The site on this target, a RecA/RadA recombinase from Actinomycetes, posed a problem of small side chains. Its strands and loops were rich in glycine, alanine, serine and threonine, so a binder had to work with exposed backbone, hydroxyl groups and little hydrophobic bulk. Nothing here was measured: every structure and binding outcome was a computed prediction.

Target sequence: MATNEVFRDADHLTLPVAEGVKSGAPVTVGSLVGVAITDRADDGTATVRLKGASLLPVTGGGITQVGTPVYITSAGALNITATDNTLFGYALATKSSGSAEIPVRIAQV

Starting 78-residue minibinder: SMIMKFDNKVYAMMEKDPKMAKARKEVDEIFAKIVVANRRGDKKEIIRLIKELRKVVKKYDKKIARYIERFLKMYANQ

Structure prediction before any mutation:
Amino acid sequence: MATNEVFRDADHLTLPVAEGVKSGAPVTVGSLVGVAITDRADDGTATVRLKGASLLPVTGGGITQVGTPVYITSAGALNITATDNTLFGYALATKSSGSAEIPVRIAQV
Amino acid sequence: SMIMKFDNKVYAMMEKDPKMAKARKEVDEIFAKIVVANRRGDKKEIIRLIKELRKVVKKYDKKIARYIERFLKMYANQ
């Protein structure tokens, strides 16, 4: 183990998140994106998974191809609109226009 | 859920009306907020957002706006 190591991997980190974040929610933390796996604690943090894929609600326009980029809005929702939103990950399934729960691979830096 | 079905119905109707392309960004933004409010169980905020959605849609397609109004009346009376 390196003496300057903080965590052996960084797939799950306890990070500050916005008020109202519940376990299962997609989140941003600065340039990081992930899924909260705990509710926001009293100190303002949640454990965030930064890797892998999660079954997540994606709204907005339809997705016709696996691999379509998925974005997180400032409100914390997922859709496929790049403008004013942050890249969150990539769709692993298609959907019709409107909301569907689909698997989304979380973006790696 | 009742809100997910509403979301899907509005988008299905929008796909059939070319005029709604001009409103797509605003509709997407409002539904993003509705999704978050629904996850939190915040019925008051959902009602506020559906009213906002109706105003935006009415500018472009009165048939869709009437559907939103009918849903709003049913939802608010639950």

The binder presented two helices. The first lay against the target's Thr59, Gly60 and Ser97–Ser99 loop, while the second reached Thr59, Ala75–Ala77 and Asp84. Each design made substitutions in the best binder so far, called the reference, and was compared with it.

## Design 1: position 15

The substitution p.Glu15Gly removed a first-helix side chain that hydrogen-bonded to and packed against the target's Ser97. The design was predicted to bind more weakly, and no reliable complex emerged. Glycine cannot replace that side-chain bond and may also have loosened the helix.

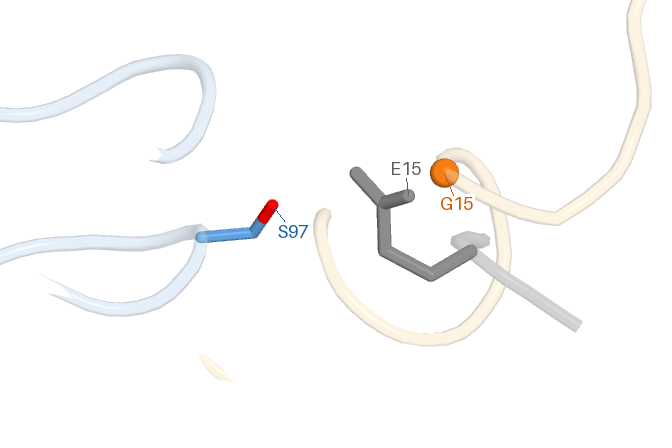
The p.Glu15Gly substitution beside target Ser97, with the old side chain gray, the new residue orange and the target blue. These views use one predicted model apiece and draw its polar contacts as dashes; the discussion ignores those that don't recur across predictions.

## Design 2: positions 7 and 39

This design paired p.Asp7Pro with p.Arg39Gly. Asp7 had hydrogen-bonded to the target's Thr59 and Ser99 backbone and packed on Gly98 and Ser99; second-helix Arg39 only grazed target Pro57. The result was a predicted loss, with the binder's placement uncertain. Both new residues tend to destabilize helices, so either could have been responsible.

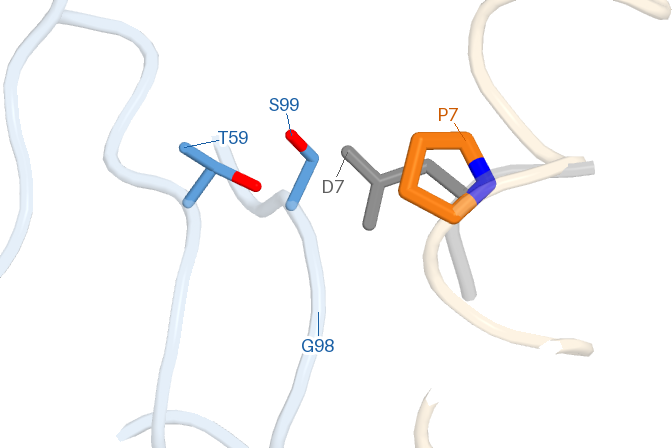
The p.Asp7Pro substitution, laid onto the earlier pose, with target Thr59, Gly98 and Ser99.

## Design 3: positions 32 and 35

On the second helix, p.Ala32Asn changed a residue brushing the target's Thr73 and Ala77, and p.Val35Tyr one packed on Thr59. The pair was computed to be unfavorable and gave no dependable pose. Larger side chains may have crowded this face, though neither was tested alone.

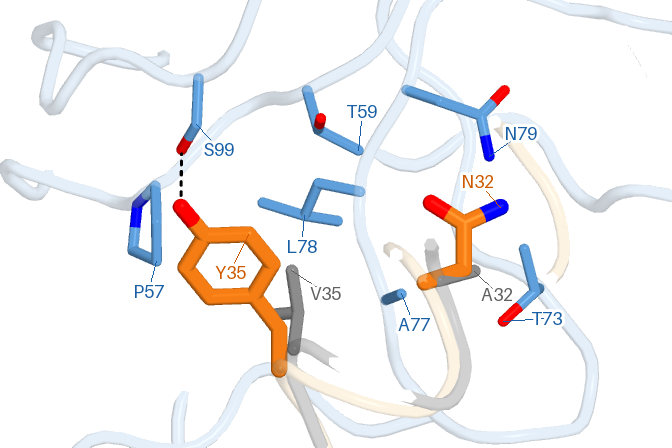
The p.Ala32Asn and p.Val35Tyr substitutions near target Thr59, Thr73 and Ala77.

## Design 4: position 28

With p.Asp28Arg, the charge was reversed on a second-helix residue that barely reached the target's Gly60 and Thr81. This was predicted to be damaging, and the complex could not be modelled with confidence. A long cation perhaps fitted poorly between these loops.

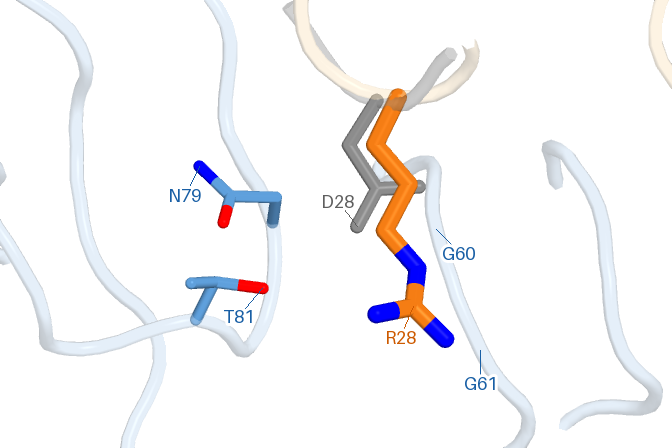
The p.Asp28Arg substitution near target Gly60 and Thr81.

## Design 5: positions 7 and 36

Here p.Asp7Ile replaced the hydrogen-bonding partner of target Thr59 and Ser99, and p.Val36Lys replaced a second-helix valine resting on target Ala75, Gly76 and Ala77. Binding was predicted to be weaker, with no trustworthy pose. Removing a polar anchor and putting charge on a nonpolar patch were both plausible causes.

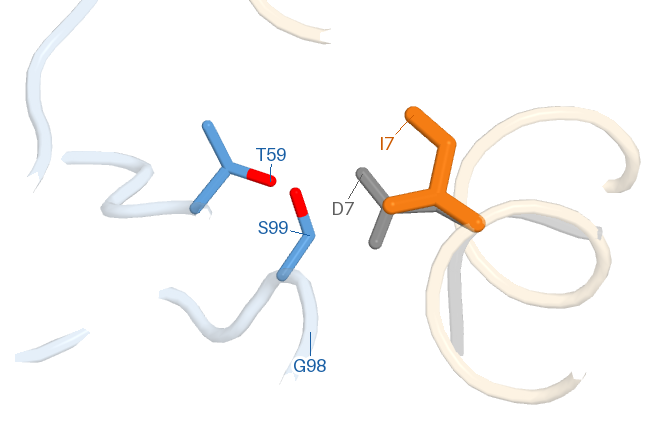
The p.Asp7Ile substitution, superimposed on the earlier pose, with target Thr59, Gly98 and Ser99.

## Design 6: position 7

Alone, p.Asp7Ser shortened and neutralized the side chain bonded to the target's Thr59 and Ser99. A predicted loss followed, and the binding mode was unresolved. Polarity alone seemed insufficient, probably because one short hydroxyl could not bridge two loops as a carboxylate did.

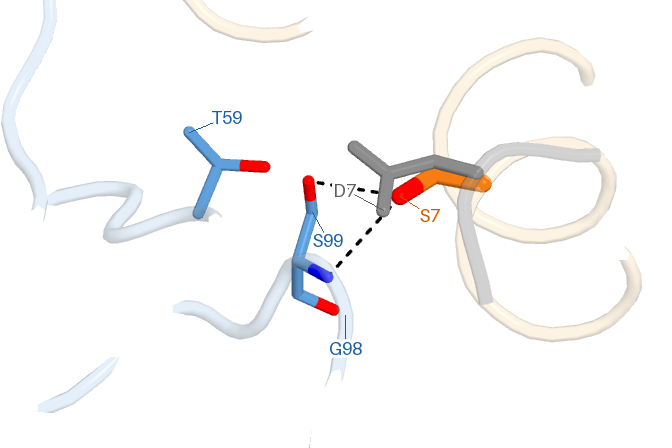
The p.Asp7Ser substitution beside target Thr59, Gly98 and Ser99.

## Design 7: position 36

The substitution p.Val36His put an imidazole where valine had packed on the target's Ala75–Ala77. It was computed to be unfavorable, leaving no credible pose. Together with the lysine variant, it suggested that this patch preferred a compact, nonpolar partner.

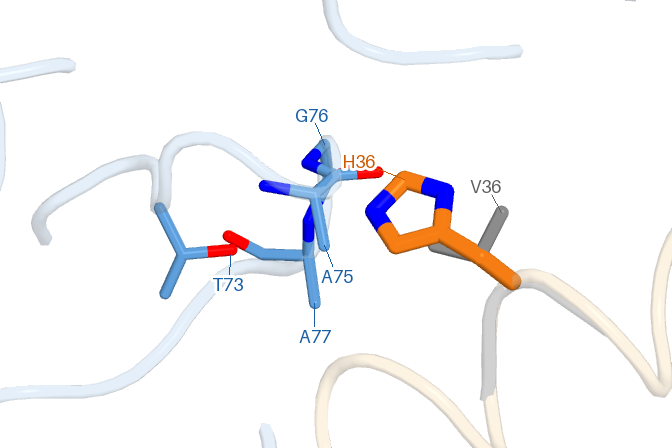
The p.Val36His substitution, laid onto the earlier pose, with target Thr73 and Ala75–Ala77.

## Design 8: position 40

At the edge of the interface, p.Arg40Gln neutralized a second-helix residue that skimmed the target's Glu19 and Gly20. The design was predicted to bind more tightly and became the reference. Gln40 touched the same residues just as lightly, so the contacts did not explain the gain.

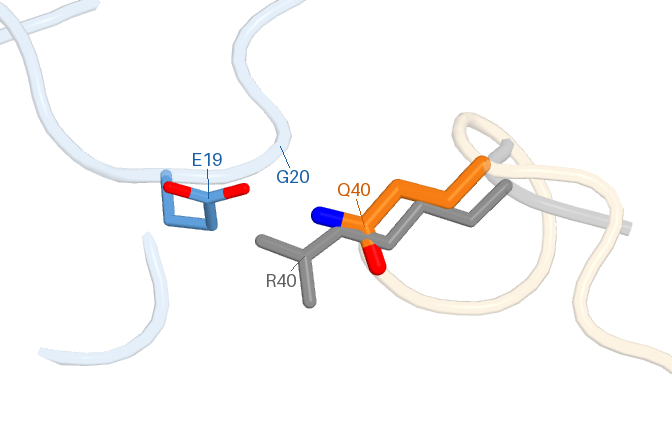
The p.Arg40Gln substitution near target Glu19 and Gly20.

## Design 9: position 28

The substitution p.Asp28Glu added one methylene to an acid that had scarcely touched the target's Gly60 and Thr81. It was predicted to be advantageous and was carried forward. Glu28 hydrogen-bonded to Thr81, suggesting that the extra reach mattered. Binder Ala32 also settled onto target Thr73, although binder Glu29 came near the like-charged target Asp84.

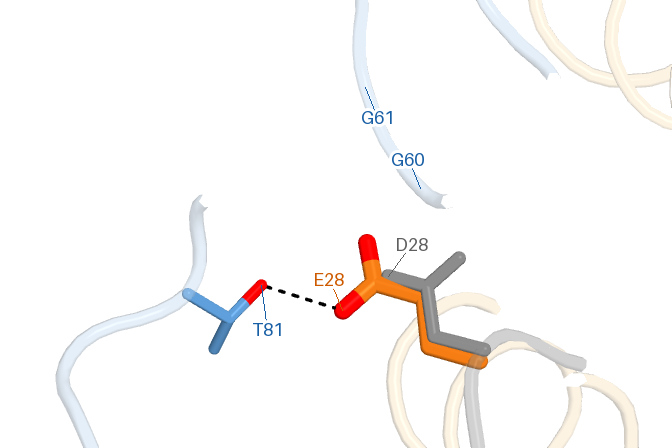
The p.Asp28Glu substitution with target Gly60, Gly61 and Thr81.

## Design 10: positions 7 and 39

This design combined p.Asp7Glu, at the contact with target Thr59, Gly98 and Ser99, with p.Arg39Gln. In the current reference, Arg39 packed on target Ala25 and hydrogen-bonded to the Gly76 backbone. The pair gave a predicted gain, and both were kept.

Glu7 hydrogen-bonded to target Thr59 and Ser99, while Gln39 made only glancing contacts. The binder lost Glu15's packing on Ser97, Lys25's salt bridge to Asp84 and Glu28's bond to Thr81. The longer acid may have suited its hydroxyl partners, but neither substitution could be credited separately.

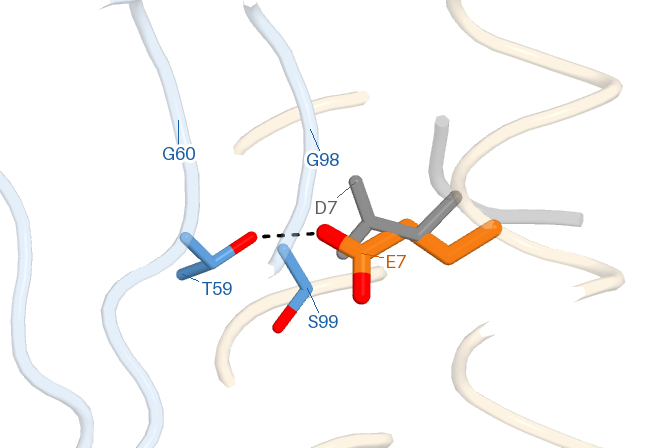
The p.Asp7Glu substitution with target Thr59, Gly98 and Ser99.

## Design 11: positions 15 and 32

Here p.Glu15Asn shortened the side chain bonded to target Ser97, and p.Ala32His enlarged one grazing target Thr59, Thr73 and Ala77. The design was predicted to bind much more weakly. His32 packed on Thr73 and Ala77, but Asn15 hardly reached Ser97. Binder Tyr11 lost its packing on Gly60 and Ser97, and binder Arg24 its bond to Ser97. Either substitution might have eased the binder off that loop.

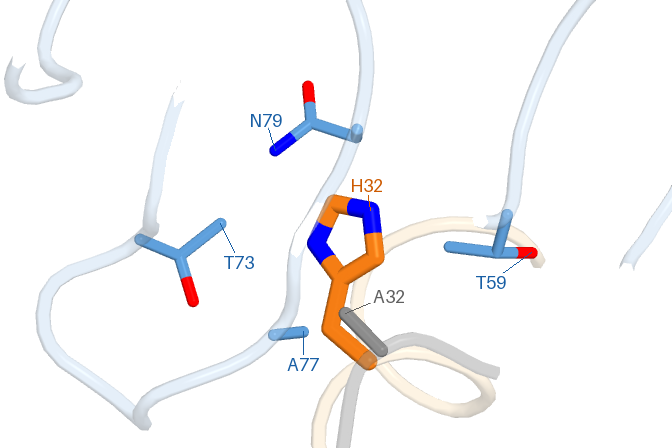
The p.Ala32His substitution with target Thr59, Thr73 and Ala77.

## Design 12: positions 33 and 35

The substitutions p.Lys33Val and p.Val35Leu changed second-helix residues that, respectively, brushed target Ala75 and packed on target Thr59. A large predicted loss resulted. Val33 still brushed Ala75, and Leu35 packed on Pro57 as well as Thr59, so the contacts offered no explanation.

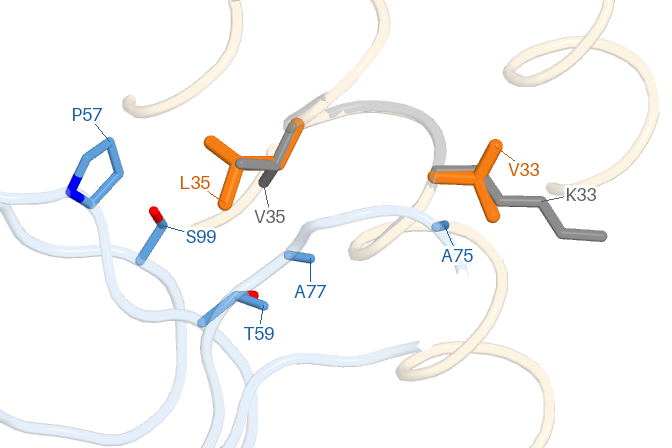
The p.Val35Leu and p.Lys33Val substitutions near target Pro57, Thr59 and Ala75.

## Design 13: position 7

With p.Glu7Arg, a cation replaced the acid hydrogen-bonded to the target's Thr59 and Ser99. This was computed to be strongly unfavorable, and no convincing pose was found. Arginine donates hydrogen bonds, whereas this spot apparently needed an acceptor.

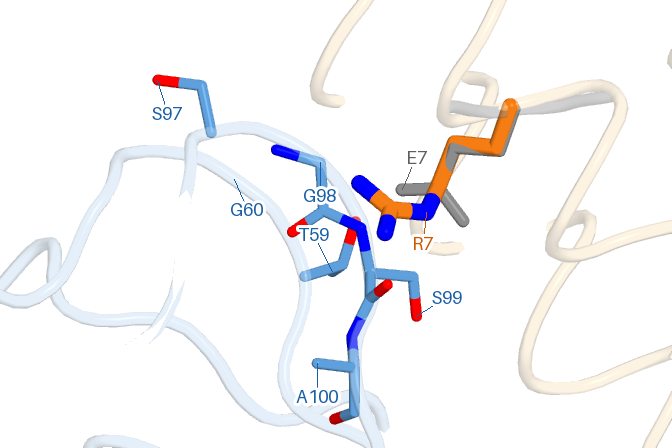
The p.Glu7Arg substitution, superimposed on the earlier pose, with target Thr59 and Ser97–Ala100.

## Design 14: position 7

The substitution p.Glu7Ile exchanged the same partner of target Thr59 and Ser99 for a branched hydrocarbon. It was predicted to be severely damaging, with the complex left undefined. Isoleucine presumably left the target's polar groups unsatisfied.

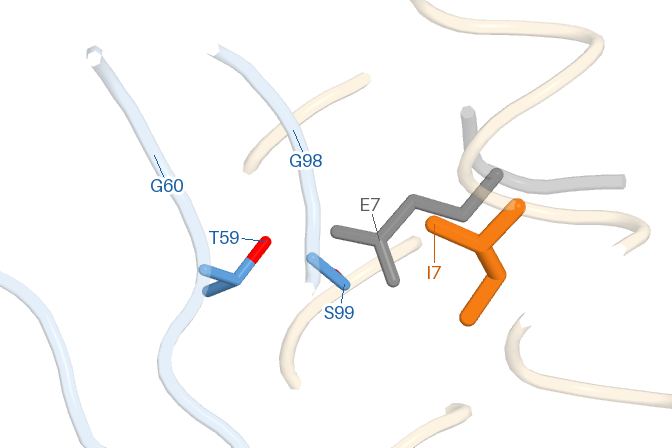
The p.Glu7Ile substitution beside target Thr59, Gly98 and Ser99.

## Design 15: position 28

In this reference, the glutamate changed by p.Glu28Arg only skimmed the target's Gly60 and Gly61. Predicted binding was far weaker. Arg28 barely met Gly61, and binder Arg24 lost its hydrogen bond to target Ser97. Repulsion between the two arginines, one helical turn apart, may have contributed.

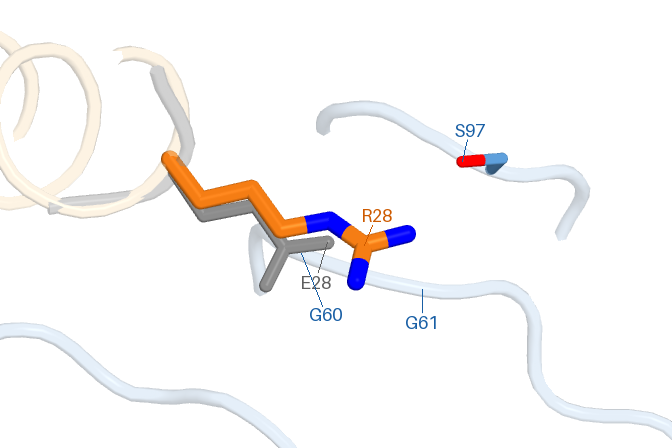
The p.Glu28Arg substitution with target Gly60, Gly61 and Ser97.

## Design 16: positions 29 and 33

Two conservative substitutions came together on the second helix: p.Glu29Asp, which had no persistent target contact, and p.Lys33Arg, which grazed target Ala75. They were computed to be favorable and entered the reference.

Neither position gained a contact. Elsewhere, binder Glu15 packed on Ser97 again and Lys25 on Thr81 and Thr83, while the binder lost Arg24's bond to Ser97, Val36's packing on Ala75 and Gln40's on Gly20. Any benefit was probably indirect, through a small shift in seating.

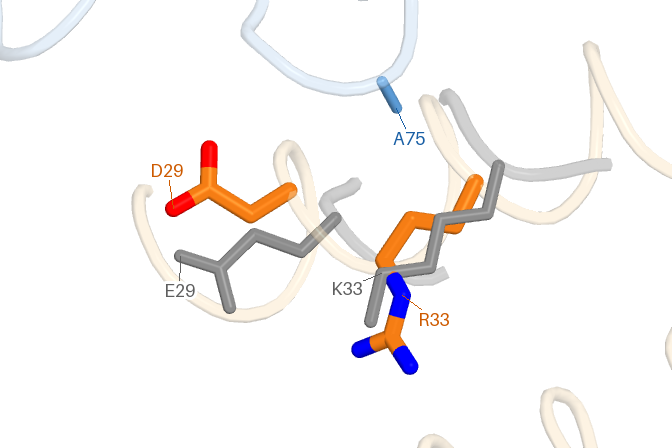
The p.Lys33Arg and p.Glu29Asp substitutions, with target Ala75.

## Design 17: position 28

The substitution p.Glu28Leu removed a carboxylate that was once again hydrogen-bonded to the target's Thr81. The predicted loss was large, and the pose was unreliable. Leucine offered similar bulk but no acceptor, which pointed to the acidic group as the useful feature.

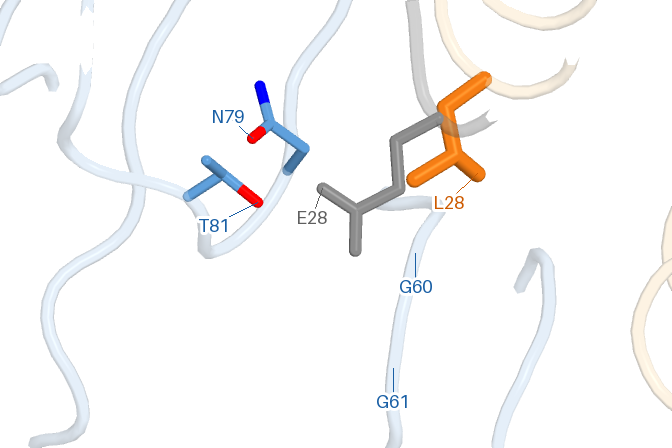
The p.Glu28Leu substitution near target Gly60, Gly61 and Thr81.

## Design 18: positions 7 and 28

This design joined p.Glu7Ile, at the contact with target Thr59, Gly98 and Ser99, to p.Glu28Asp, at the bond to target Thr81. It was predicted to bind far more weakly and could not be placed with confidence. Isoleucine had already been very costly alone in the predictions, so the shorter acid's share was unclear.

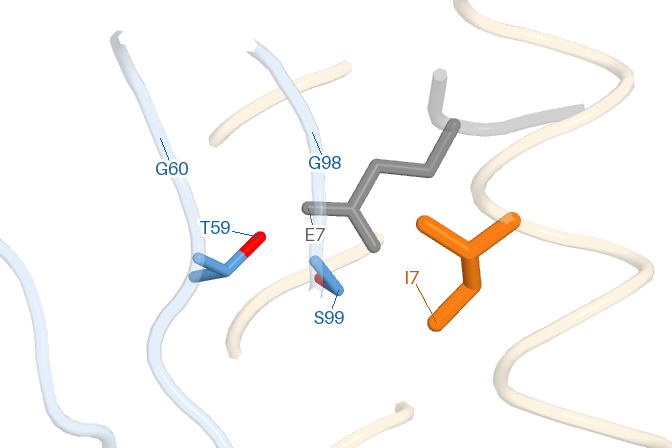
The p.Glu7Ile substitution with target Thr59, Gly60, Gly98 and Ser99.

## What the target favored

Design 16 was the best overall, with a confidently modelled interface and much tighter predicted binding than the start. It carried p.Asp7Glu, p.Asp28Glu, p.Glu29Asp, p.Lys33Arg, p.Arg39Gln and p.Arg40Gln.

Final sequence: SMIMKFENKVYAMMEKDPKMAKARKEVEDIFARIVVANQQGDKKEIIRLIKELRKVVKKYDKKIARYIERFLKMYANQ

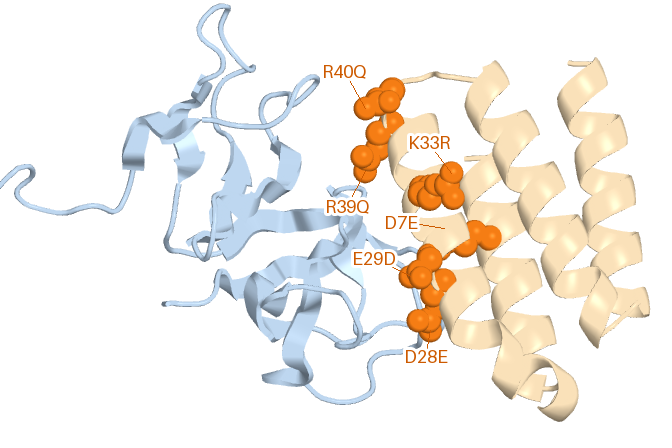
The final complex, with the target pale blue, the binder pale orange and side chains differing from the start as orange spheres.

The predictions favored acids at three binder positions: Glu7 bridging the target's Thr59 and Ser99, Glu15 at Ser97, and Glu28 reaching Thr81. Binder Met4, Asn8 and Tyr11 also lined the target's Ser97–Ser99 loop, and Lys25 formed a salt bridge with target Asp84, but these were never varied.

Along the second helix, the predictions favored keeping small nonpolar residues: Ala32 on target Thr73, Val35 on Thr59, and Val36 on Gly76 and Ala77. The evidence at 32 and 35 came only from paired substitutions. At the rim, Gln40 was favored over arginine, while Gln39, Asp29 and Arg33 were supported only in combinations.

The predictions argued against arginine or a hydrocarbon at binder positions 7 and 28, serine at 7, shortening the side chain at 15, and bulky or polar replacements at 32, 35 and 36, even where these added packing.